Editing a nanobody against a cyanobacterial DUF4325 protein

The target was a DUF4325 domain-containing protein from Cyanophyceae.

Target sequence: MSFLTSLPPTAEDTMAIVVTEVIGHNLCIASEDGEKVCDRITAAFNSGKKVMLSFRDTQEVTSAFLADAIGHLYALFPDEQIEENLTVVDIEPRDAADLKSTIHWVKEYLKDPQRFKSAAQEAFGEDYE

Starting nanobody, numbered sequentially along the chain: QWQLVESGGGLVQAGGSLRLSCTASGFTTRPDIMGWYRQTAGNEREWVAAILSNGETEYADSVKGRFTISRDNAKNTVYLQMNSLKPEDTAVYYCAALRIRRRGRLRFYDYWGQGTPVTVSS

Computed backbone of the complex, before any changes:
């Protein structure tokens, strides 16, 4: 009779993702490593799961990596979906501050990219490089 | 490669002022954002101020009204005027430049100076 009191499985299904396990080392610098992390989060979201992303045992974390791994999600999903379904844990205070700053600039860029173009970029565009 | 060199840090009494400079070289195109970060002894890093390529400025709440960022394009130099300094402003100040590109994926390219220490005594 144990199933008579059970609720159906929750719609909330949380996947634990460890950055160092995804990238195979502890240096969070390269863009392709950030892409691997972003792809794993994306797959989890597309499967209807929440993500707990752990930075345990990371040694170096750059803003470029954070933009590729987490920032890019804001180009793929609504802000609210990311903020409700992604939890970052085991992150050092400096790296958390860098992540907060990275997310700020990603959101500002996506809201109005024209604020970020120089006169040269306006004339020639990023696409012409 | 872009190279950023800060100057103007030092020791100042509370209530005093300092002007930091960041001179950039190696640019083929101007960065989308130039700005300042600071890092305290607790390894806490905080964004301070930014100036965008269109001239708009943004400030952290902790410095708003006291700090002013400006740019001199002829000298490839960004300035941080720091007024009404408090002991909690003590940090190593880093100049940073950011370029954001979107070629399918959104990508950041960031460049950092070496840092210039600022000490505000009470």
């Amino acid at each position: 009779m144990s199933f008579l009191t059970s609720l159906p499985p929750t719609a909330e299904d949380t996947m634990a993702i460890v950055v160092t396990e995804v990238i195979g080392h502890n240096l969070c610098i390269a863009s392709e490593d950030g892409e691997k992390v972003c792809d794993r989060i994306t797959a989890a979201f597309n499967s209807g799961k929440k993500v707990m992303l752990s930075f345990r045992d990371t040694q170096e974390v750059t803003s470029a990596f954070l933009a590729d791994a987490i920032g890019h999600l804001y180009a793929l999903f609504p802000d609210e979906q990311i903020e409700e379904n992604l939890t970052v844990v085991d992150i050092e205070p400096r790296d958390a501050a860098d992540l907060k700053s990275t997310i700020h600039w990603v959101k500002e860029y996506l809201k109005d990219p024209q604020r970020f173009k120089s006169a040269a970029q306006e004339a020639f565009g990023e696409d012409y490089e | 490669q872009w190279q950023l060199v800060e100057s103007g840090g030092g020791l100042v009494q509370a209530g005093g002022s300092l002007r930091l400079s960041c001179t950039a070289s190696g640019f083929t195109t101007r960065p989308d954002i130039m700005g300042w970060y600071r890092q305290t002894a607790g390894n806490e890093r905080e964004w301070v101020a930014a100036i965008l390529s269109n001239g708009e400025t943004e400030y952290a709440d902790s410095v708003k009204g006291r700090f002013t960022i400006s740019r001199d394009n002829a000298k490839n130099t960004v300035y941080l005027q720091m007024n009404s300094l408090k002991p909690e402003d003590t940090a190593v100040y880093y100049c940073a430049a950011l370029r954001i590109r979107r070629r399918g994926r959104l990508r950041f390219y960031d460049y950092w100076g070496q840092g210039t220490p600022v000490t505000v005594s009470s």

Nothing was measured in a laboratory: all structures and effects on binding are computational predictions.

The first mutant, Leu52Phe/Arg102Glu, was predicted to be neutral, so the starting design remained the running best. In CDR2, phenylalanine lay against the same target residues as leucine had: Trp105, Arg115 and Phe116. In CDR3, Arg102 had only grazed the target, whereas glutamate packed against and hydrogen-bonded to target Tyr109. Meanwhile, binder Glu58 lost contact with target His104 and Trp105, so gains and losses may have cancelled.

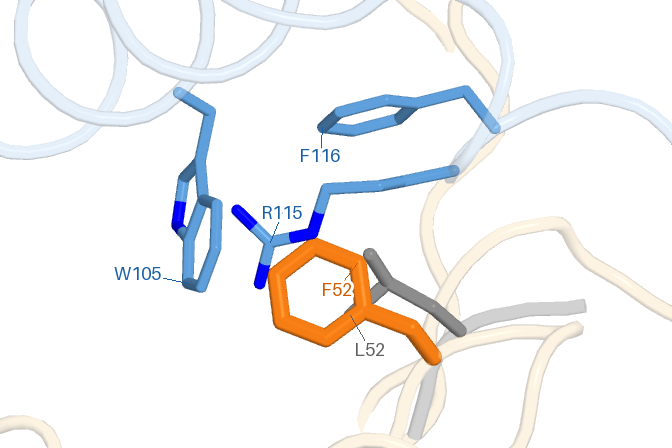
Leu52Phe is shown with the old side chain in gray, the new one in orange, and target Trp105, Arg115 and Phe116 in blue. The close-ups each come from a single predicted structure, whose polar contacts are dashed; some don't hold up in repeat predictions, and the text doesn't count them.

Asp32His, in CDR1, weakened predicted binding. Both side chains rested on target Phe116, so the local contact did not explain the result. Elsewhere, binder Arg101 lost its salt bridge to target Glu129, suggesting an indirect cost in CDR3.

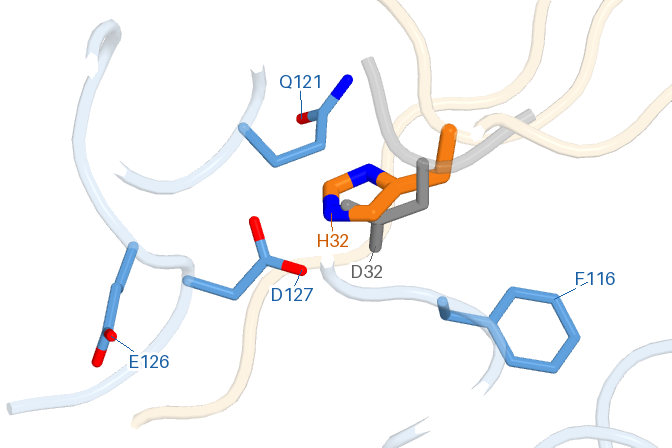
Asp32His is shown with target Phe116, Gln121, Glu126 and Asp127.

With Glu56Asp, the modelled interaction stayed about the same, and the edit was not kept. Aspartate is one methylene shorter than glutamate, yet it still formed the salt bridge from CDR2 to target Arg115. Either length apparently sufficed.

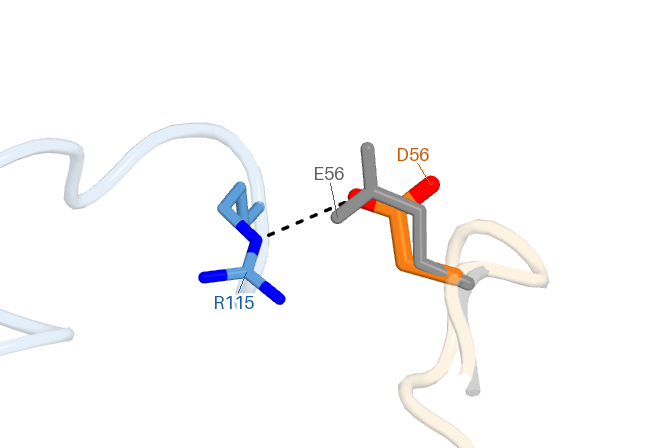
Glu56Asp is shown beside target Arg115.

Arg101Asn underperformed the running best in silico. The CDR3 arginine had paired with Glu129 in the target's acidic tail, while the shorter, uncharged asparagine found no lasting partner. Losing that attraction was the likely cost, although binder Phe108 also slipped off target Thr102.

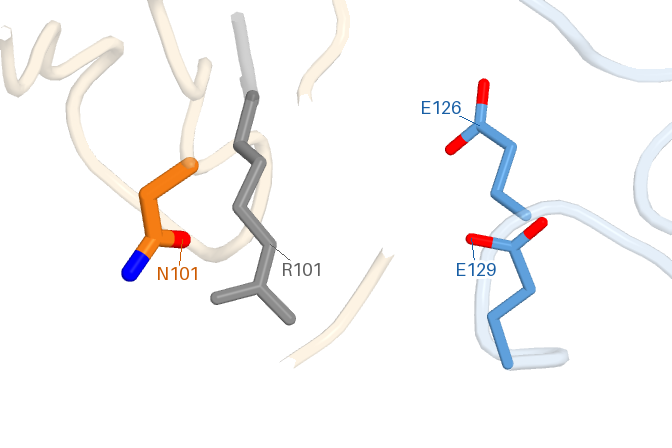
Arg101Asn is shown with target Glu126 and Glu129.

Arg102Asn/Arg105Met/Phe108His was predicted to be strongly deleterious, and the nanobody could no longer be placed reliably on the target. Of these CDR3 residues, Arg102 had made little contact, but Arg105 had formed a salt bridge with target Glu35 and a hydrogen bond to the backbone of target Asp68. Phe108 had nestled among target Ala67, Thr102, Trp105 and Val106. Removing a charge and putting a polar ring into a largely nonpolar patch could both have hurt, but their effects could not be separated.

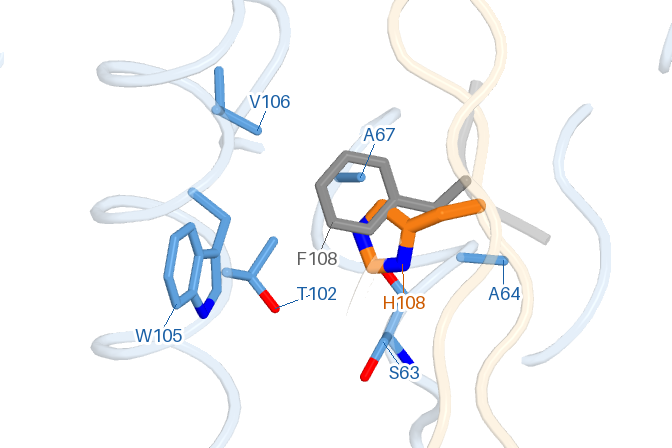
Phe108His is shown among target Ala67, Thr102, Trp105 and Val106.

Arg102Leu strengthened the modelled interaction and became the running best. Where arginine had only skimmed the surface, leucine packed against target Tyr109, a plausible match between an aliphatic side chain and an aromatic ring. Its neighbours also shifted: binder Ile100 exchanged target Phe116 for Trp105, and binder Leu106 exchanged target Tyr109 for His72. Some of the benefit may therefore have come from the loop settling differently.

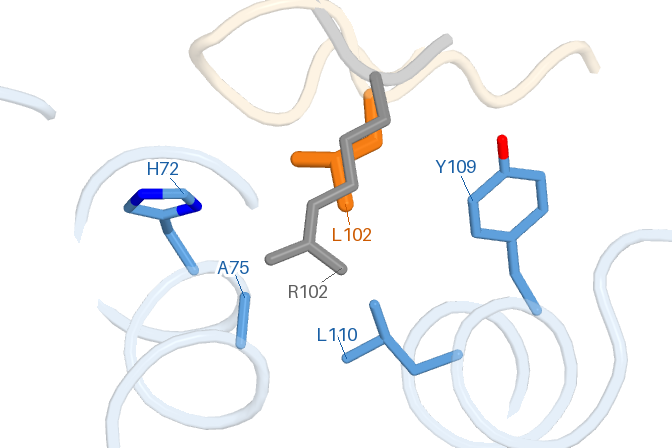
Arg102Leu is shown with target His72, Ala75, Tyr109 and Leu110.

Predicted binding was weaker with Asp110Tyr. This CDR3 aspartate had hydrogen-bonded to target Ser63, whereas tyrosine lay against target Ser63 and Ala64 and bonded to target Thr102. Contacts shifted along the loop, and binder Leu102 lost its packing against target Tyr109. The bulky ring may have made its own contacts at the expense of the loop's overall fit.

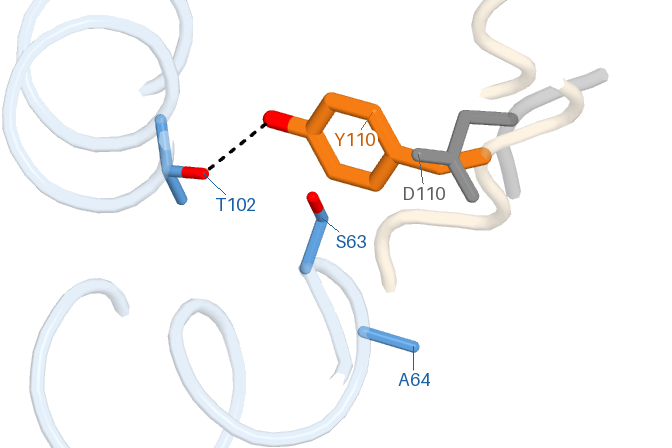
Asp110Tyr is shown with target Ser63, Ala64 and Thr102.

Glu56Asp/Leu106Ile outperformed the running best in silico, and both edits were carried forward. Asp56 preserved the salt bridge to target Arg115. In CDR3, Ile106 kept leucine's contacts with target His72 and Val106, traded target Ala67 for Leu110, and added a hydrogen bond from its backbone to that histidine. Because Glu56Asp alone had been neutral, the isoleucine was the likelier contributor, though that earlier comparison used a different background.

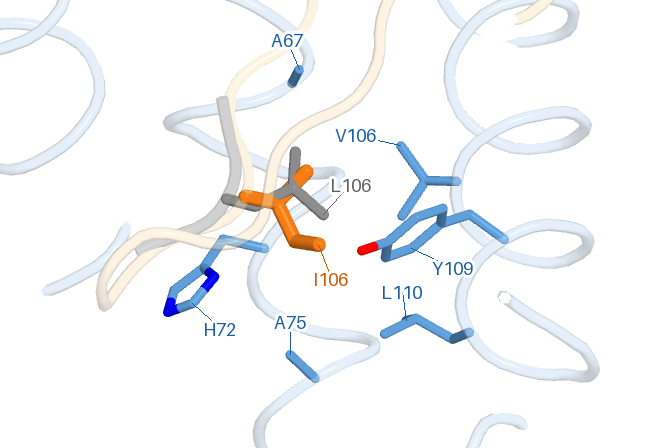
Leu106Ile is shown among target Ala67, His72, Val106 and Leu110.

Leu98Ile was predicted to be beneficial and was kept. Both isomers, near the start of CDR3, packed against target Trp105, so the contacts offered no explanation. Isoleucine branches closer to the backbone, which might have improved the fit or steadied the base of the loop.

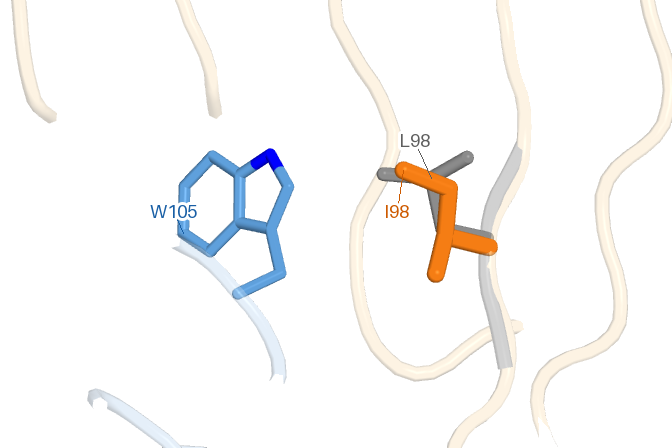
Leu98Ile is shown beside target Trp105.

The modelled interaction became much weaker with Glu58Tyr/Arg105Lys/Arg107Tyr. In CDR2, Tyr58 gained a hydrogen bond to target Glu108 but gave up the salt bridge to target Arg115. In CDR3, Lys105 bonded to target Ser31 and lost arginine's links to target Glu35 and Asp68. Arg107 had formed salt bridges with both of those acids, while tyrosine hardly reached the target. The combined loss of charge pairs was a plausible cause, and lysine had not reproduced arginine's contacts despite sharing its charge.

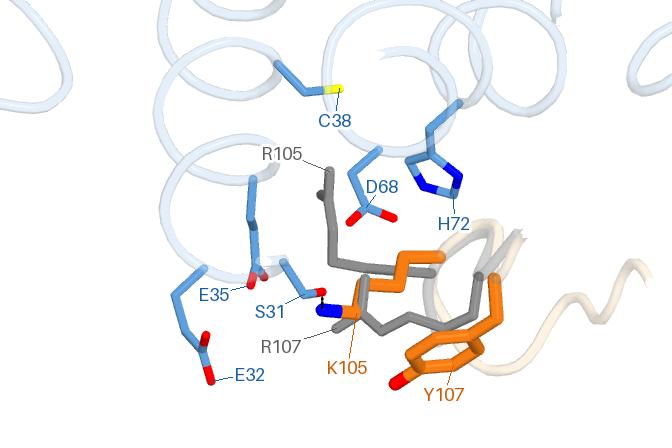
Arg105Lys and Arg107Tyr are shown with target Ser31, Glu35, Asp68 and His72.

Ile33Val/Ser53Gly gave stronger predicted binding and became the running best. The smaller Val33 in CDR1 still touched target Trp105 and Phe116. In CDR2, Ser53 had rested against target Lys117, whereas glycine made a backbone-to-backbone hydrogen bond with target Arg115, and binder Asn54 gained a similar bond with target Lys117. Glycine's conformational freedom may have let the two main chains pair, although neither edit was tried alone.

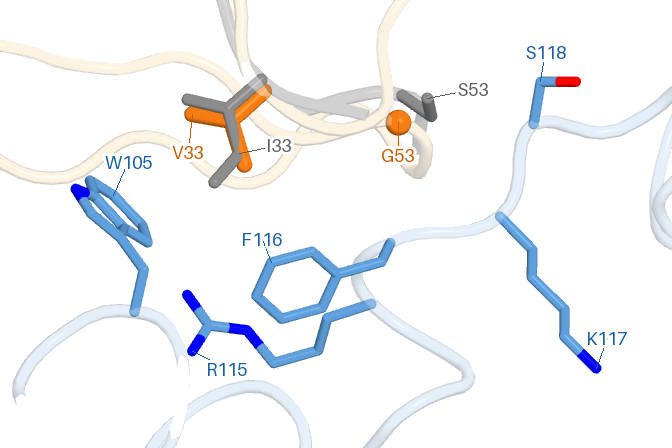
Ser53Gly and Ile33Val are shown with target Trp105, Arg115, Phe116 and Lys117.

Leu102Arg/Arg103Gly/Arg107Gly underperformed in silico. The restored Arg102 packed against and hydrogen-bonded to target Tyr109, but neither glycine held a contact. Gone were the salt bridges from Arg103 to target Glu126 and Asp127, and from Arg107 to target Glu35 and Asp68. Those losses, a more flexible CDR3 and the reversal of an earlier gain could all have contributed.

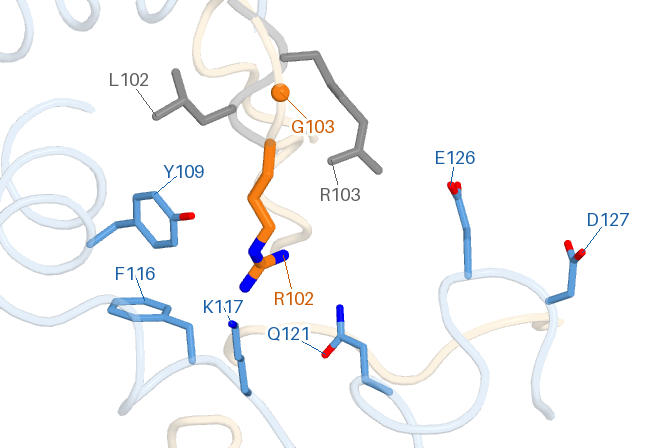
Leu102Arg and Arg103Gly are shown with target Tyr109, Glu126 and Asp127.

For Glu58Arg/Ile98Pro/Arg99Phe, predicted binding was far weaker, and no trustworthy bound arrangement emerged. Glu58 had paired with target Arg115, which an arginine would be expected to repel. Ile98 had packed against target Trp105, and proline could have distorted the backbone there. Arg99 had lacked a stable target partner. With all three changed together, the cause remained uncertain.

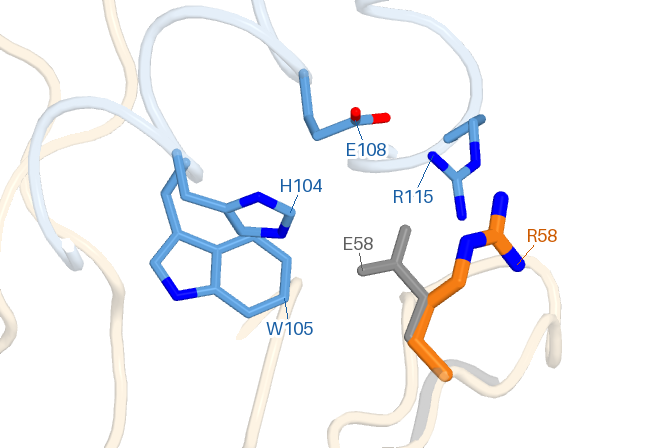
Glu58Arg, laid onto the earlier design's pose, is shown with target His104, Trp105, Glu108 and Arg115.

Asp32Asn left predicted binding essentially unchanged and was not adopted. Asparagine kept the packing against target Phe116 and added a hydrogen bond to its backbone, without evident benefit. Taken with the earlier histidine, this suggested that size or shape mattered more than negative charge at this CDR1 position.

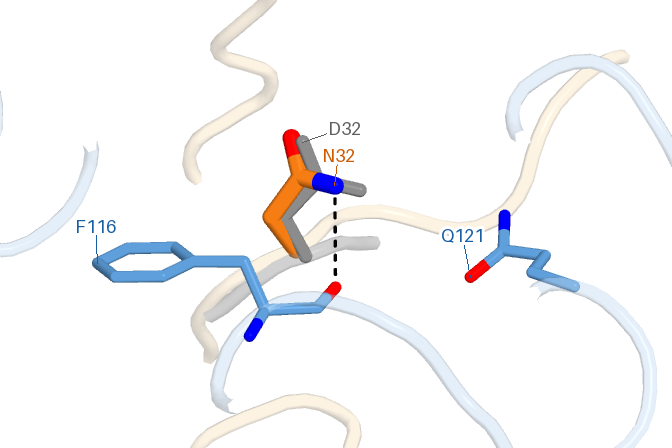
Asp32Asn is shown with target Phe116 and Gln121.

Asn54Trp/Ile100Leu/Arg107Asn was predicted to be severely deleterious, leaving the complex too uncertain for its contacts to be read. Beforehand, Asn54 had paired with the backbone of target Arg115 and Lys117, Ile100 had touched target Trp105, Tyr109 and Phe116, and Arg107 had bridged to target Glu35 and Asp68. The edits thus put backbone pairing, nonpolar packing and charge pairing at risk together.

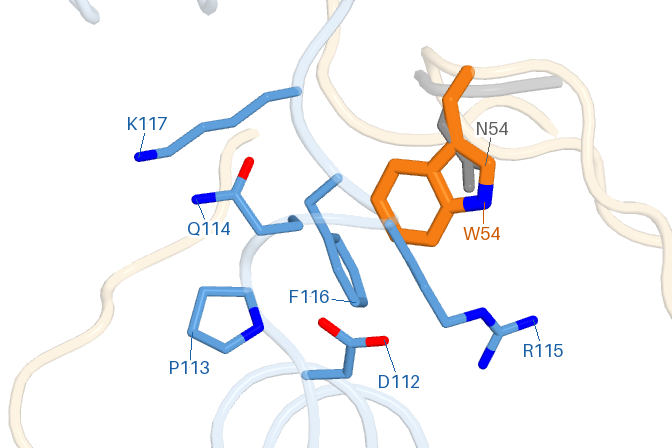
Asn54Trp, laid onto the earlier design's pose, is shown with target Gln114, Arg115, Phe116 and Lys117.

With Glu58Leu/Arg99Tyr/Tyr109Asn, the modelled interaction grew stronger, and all three edits were kept. Leu58 stayed against target Trp105, giving up glutamate's hydrogen bond to target His104 and salt bridge to target Arg115, but also removing a negative charge near target Glu108. In CDR3, Tyr99 made no persistent contact and Asn109 only brushed target Ala64. Elsewhere, binder Ile100 moved from target Trp105 to Val106, and the backbone of binder Leu102 bonded to target Tyr109. Relief of repulsion at position 58 was a reasonable explanation, but the other edits could have helped by shaping the loop.

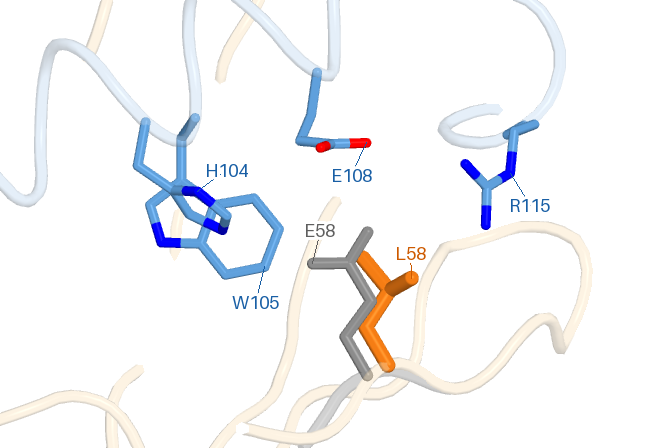
Glu58Leu is shown with target His104, Trp105, Glu108 and Arg115.

Val33Trp/Asn54Trp/Leu102Ile underperformed by a wide margin in silico. Trp33 kept valine's contact with target Trp105 but lost target Phe116. Trp54 bonded to the backbone of target Gln114 and Lys117 in place of the earlier pairing between main chains. Ile102 still touched target Tyr109 but lost the hydrogen bond to it. Binder Leu52 also came away from target Trp105, suggesting that the large rings crowded a closely fitted surface.

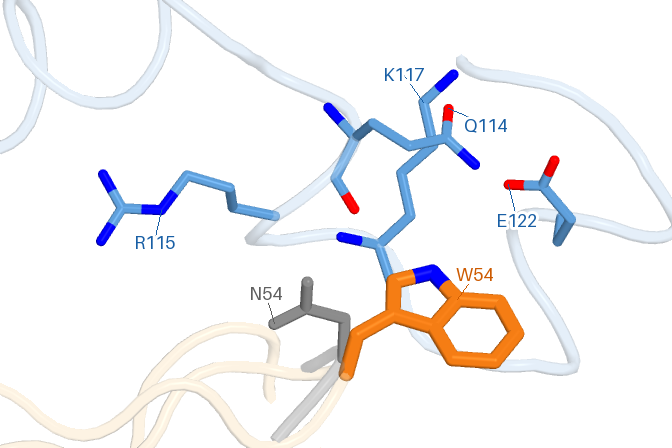
Asn54Trp is shown with target Gln114, Arg115, Lys117 and Glu122.

The best design overall carried Ile33Val/Ser53Gly/Glu56Asp/Glu58Leu/Leu98Ile/Arg99Tyr/Arg102Leu/Leu106Ile/Tyr109Asn. Its predicted binding was far stronger than that of the starting nanobody, and its interface was modelled with confidence.

Final sequence: QWQLVESGGGLVQAGGSLRLSCTASGFTTRPDVMGWYRQTAGNEREWVAAILGNGDTLYADSVKGRFTISRDNAKNTVYLQMNSLKPEDTAVYYCAAIYIRLRGRIRFNDYWGQGTPVTVSS

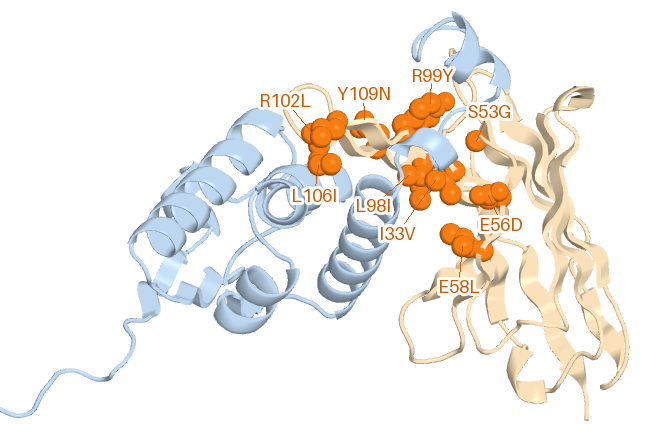
The whole final complex is shown with the target in pale blue, the binder in pale orange, and side chains that differ from the start as orange spheres.

The predictions favored a binder that covered target Trp105 and Phe116 with closely fitting nonpolar groups. Binder Val33, Trp47, Ala50, Leu52, Leu58, Ile98 and Phe108 surrounded the tryptophan, and framework Tyr37 hydrogen-bonded to it. Binder Ile100, Leu102 and Ile106 extended the cover across target Val106, Tyr109 and Leu110. Every improved mutant introduced a modestly sized aliphatic side chain somewhere on this surface. In CDR2, Gly53 and Asn54 suited backbone pairing with target Arg115 and Lys117.

Around that core, the predictions favored complementary charge: an acid of either length at binder position 56 for target Arg115, and CDR3 arginines facing the target's acidic tail and its Glu35 and Asp68. Binder Arg103 and Arg105 made such salt bridges in the final model. Arg101 and Arg107 had made them earlier, and every mutant replacing any of these four fared worse, though only Arg101 was changed alone. The changes to avoid were the loss of those arginines, histidine at binder position 32 and tyrosine at 110. On the less direct evidence of combined edits, the predictions also disfavored tryptophan at binder positions 33 and 54, arginine at 58, proline at 98 and histidine at 108.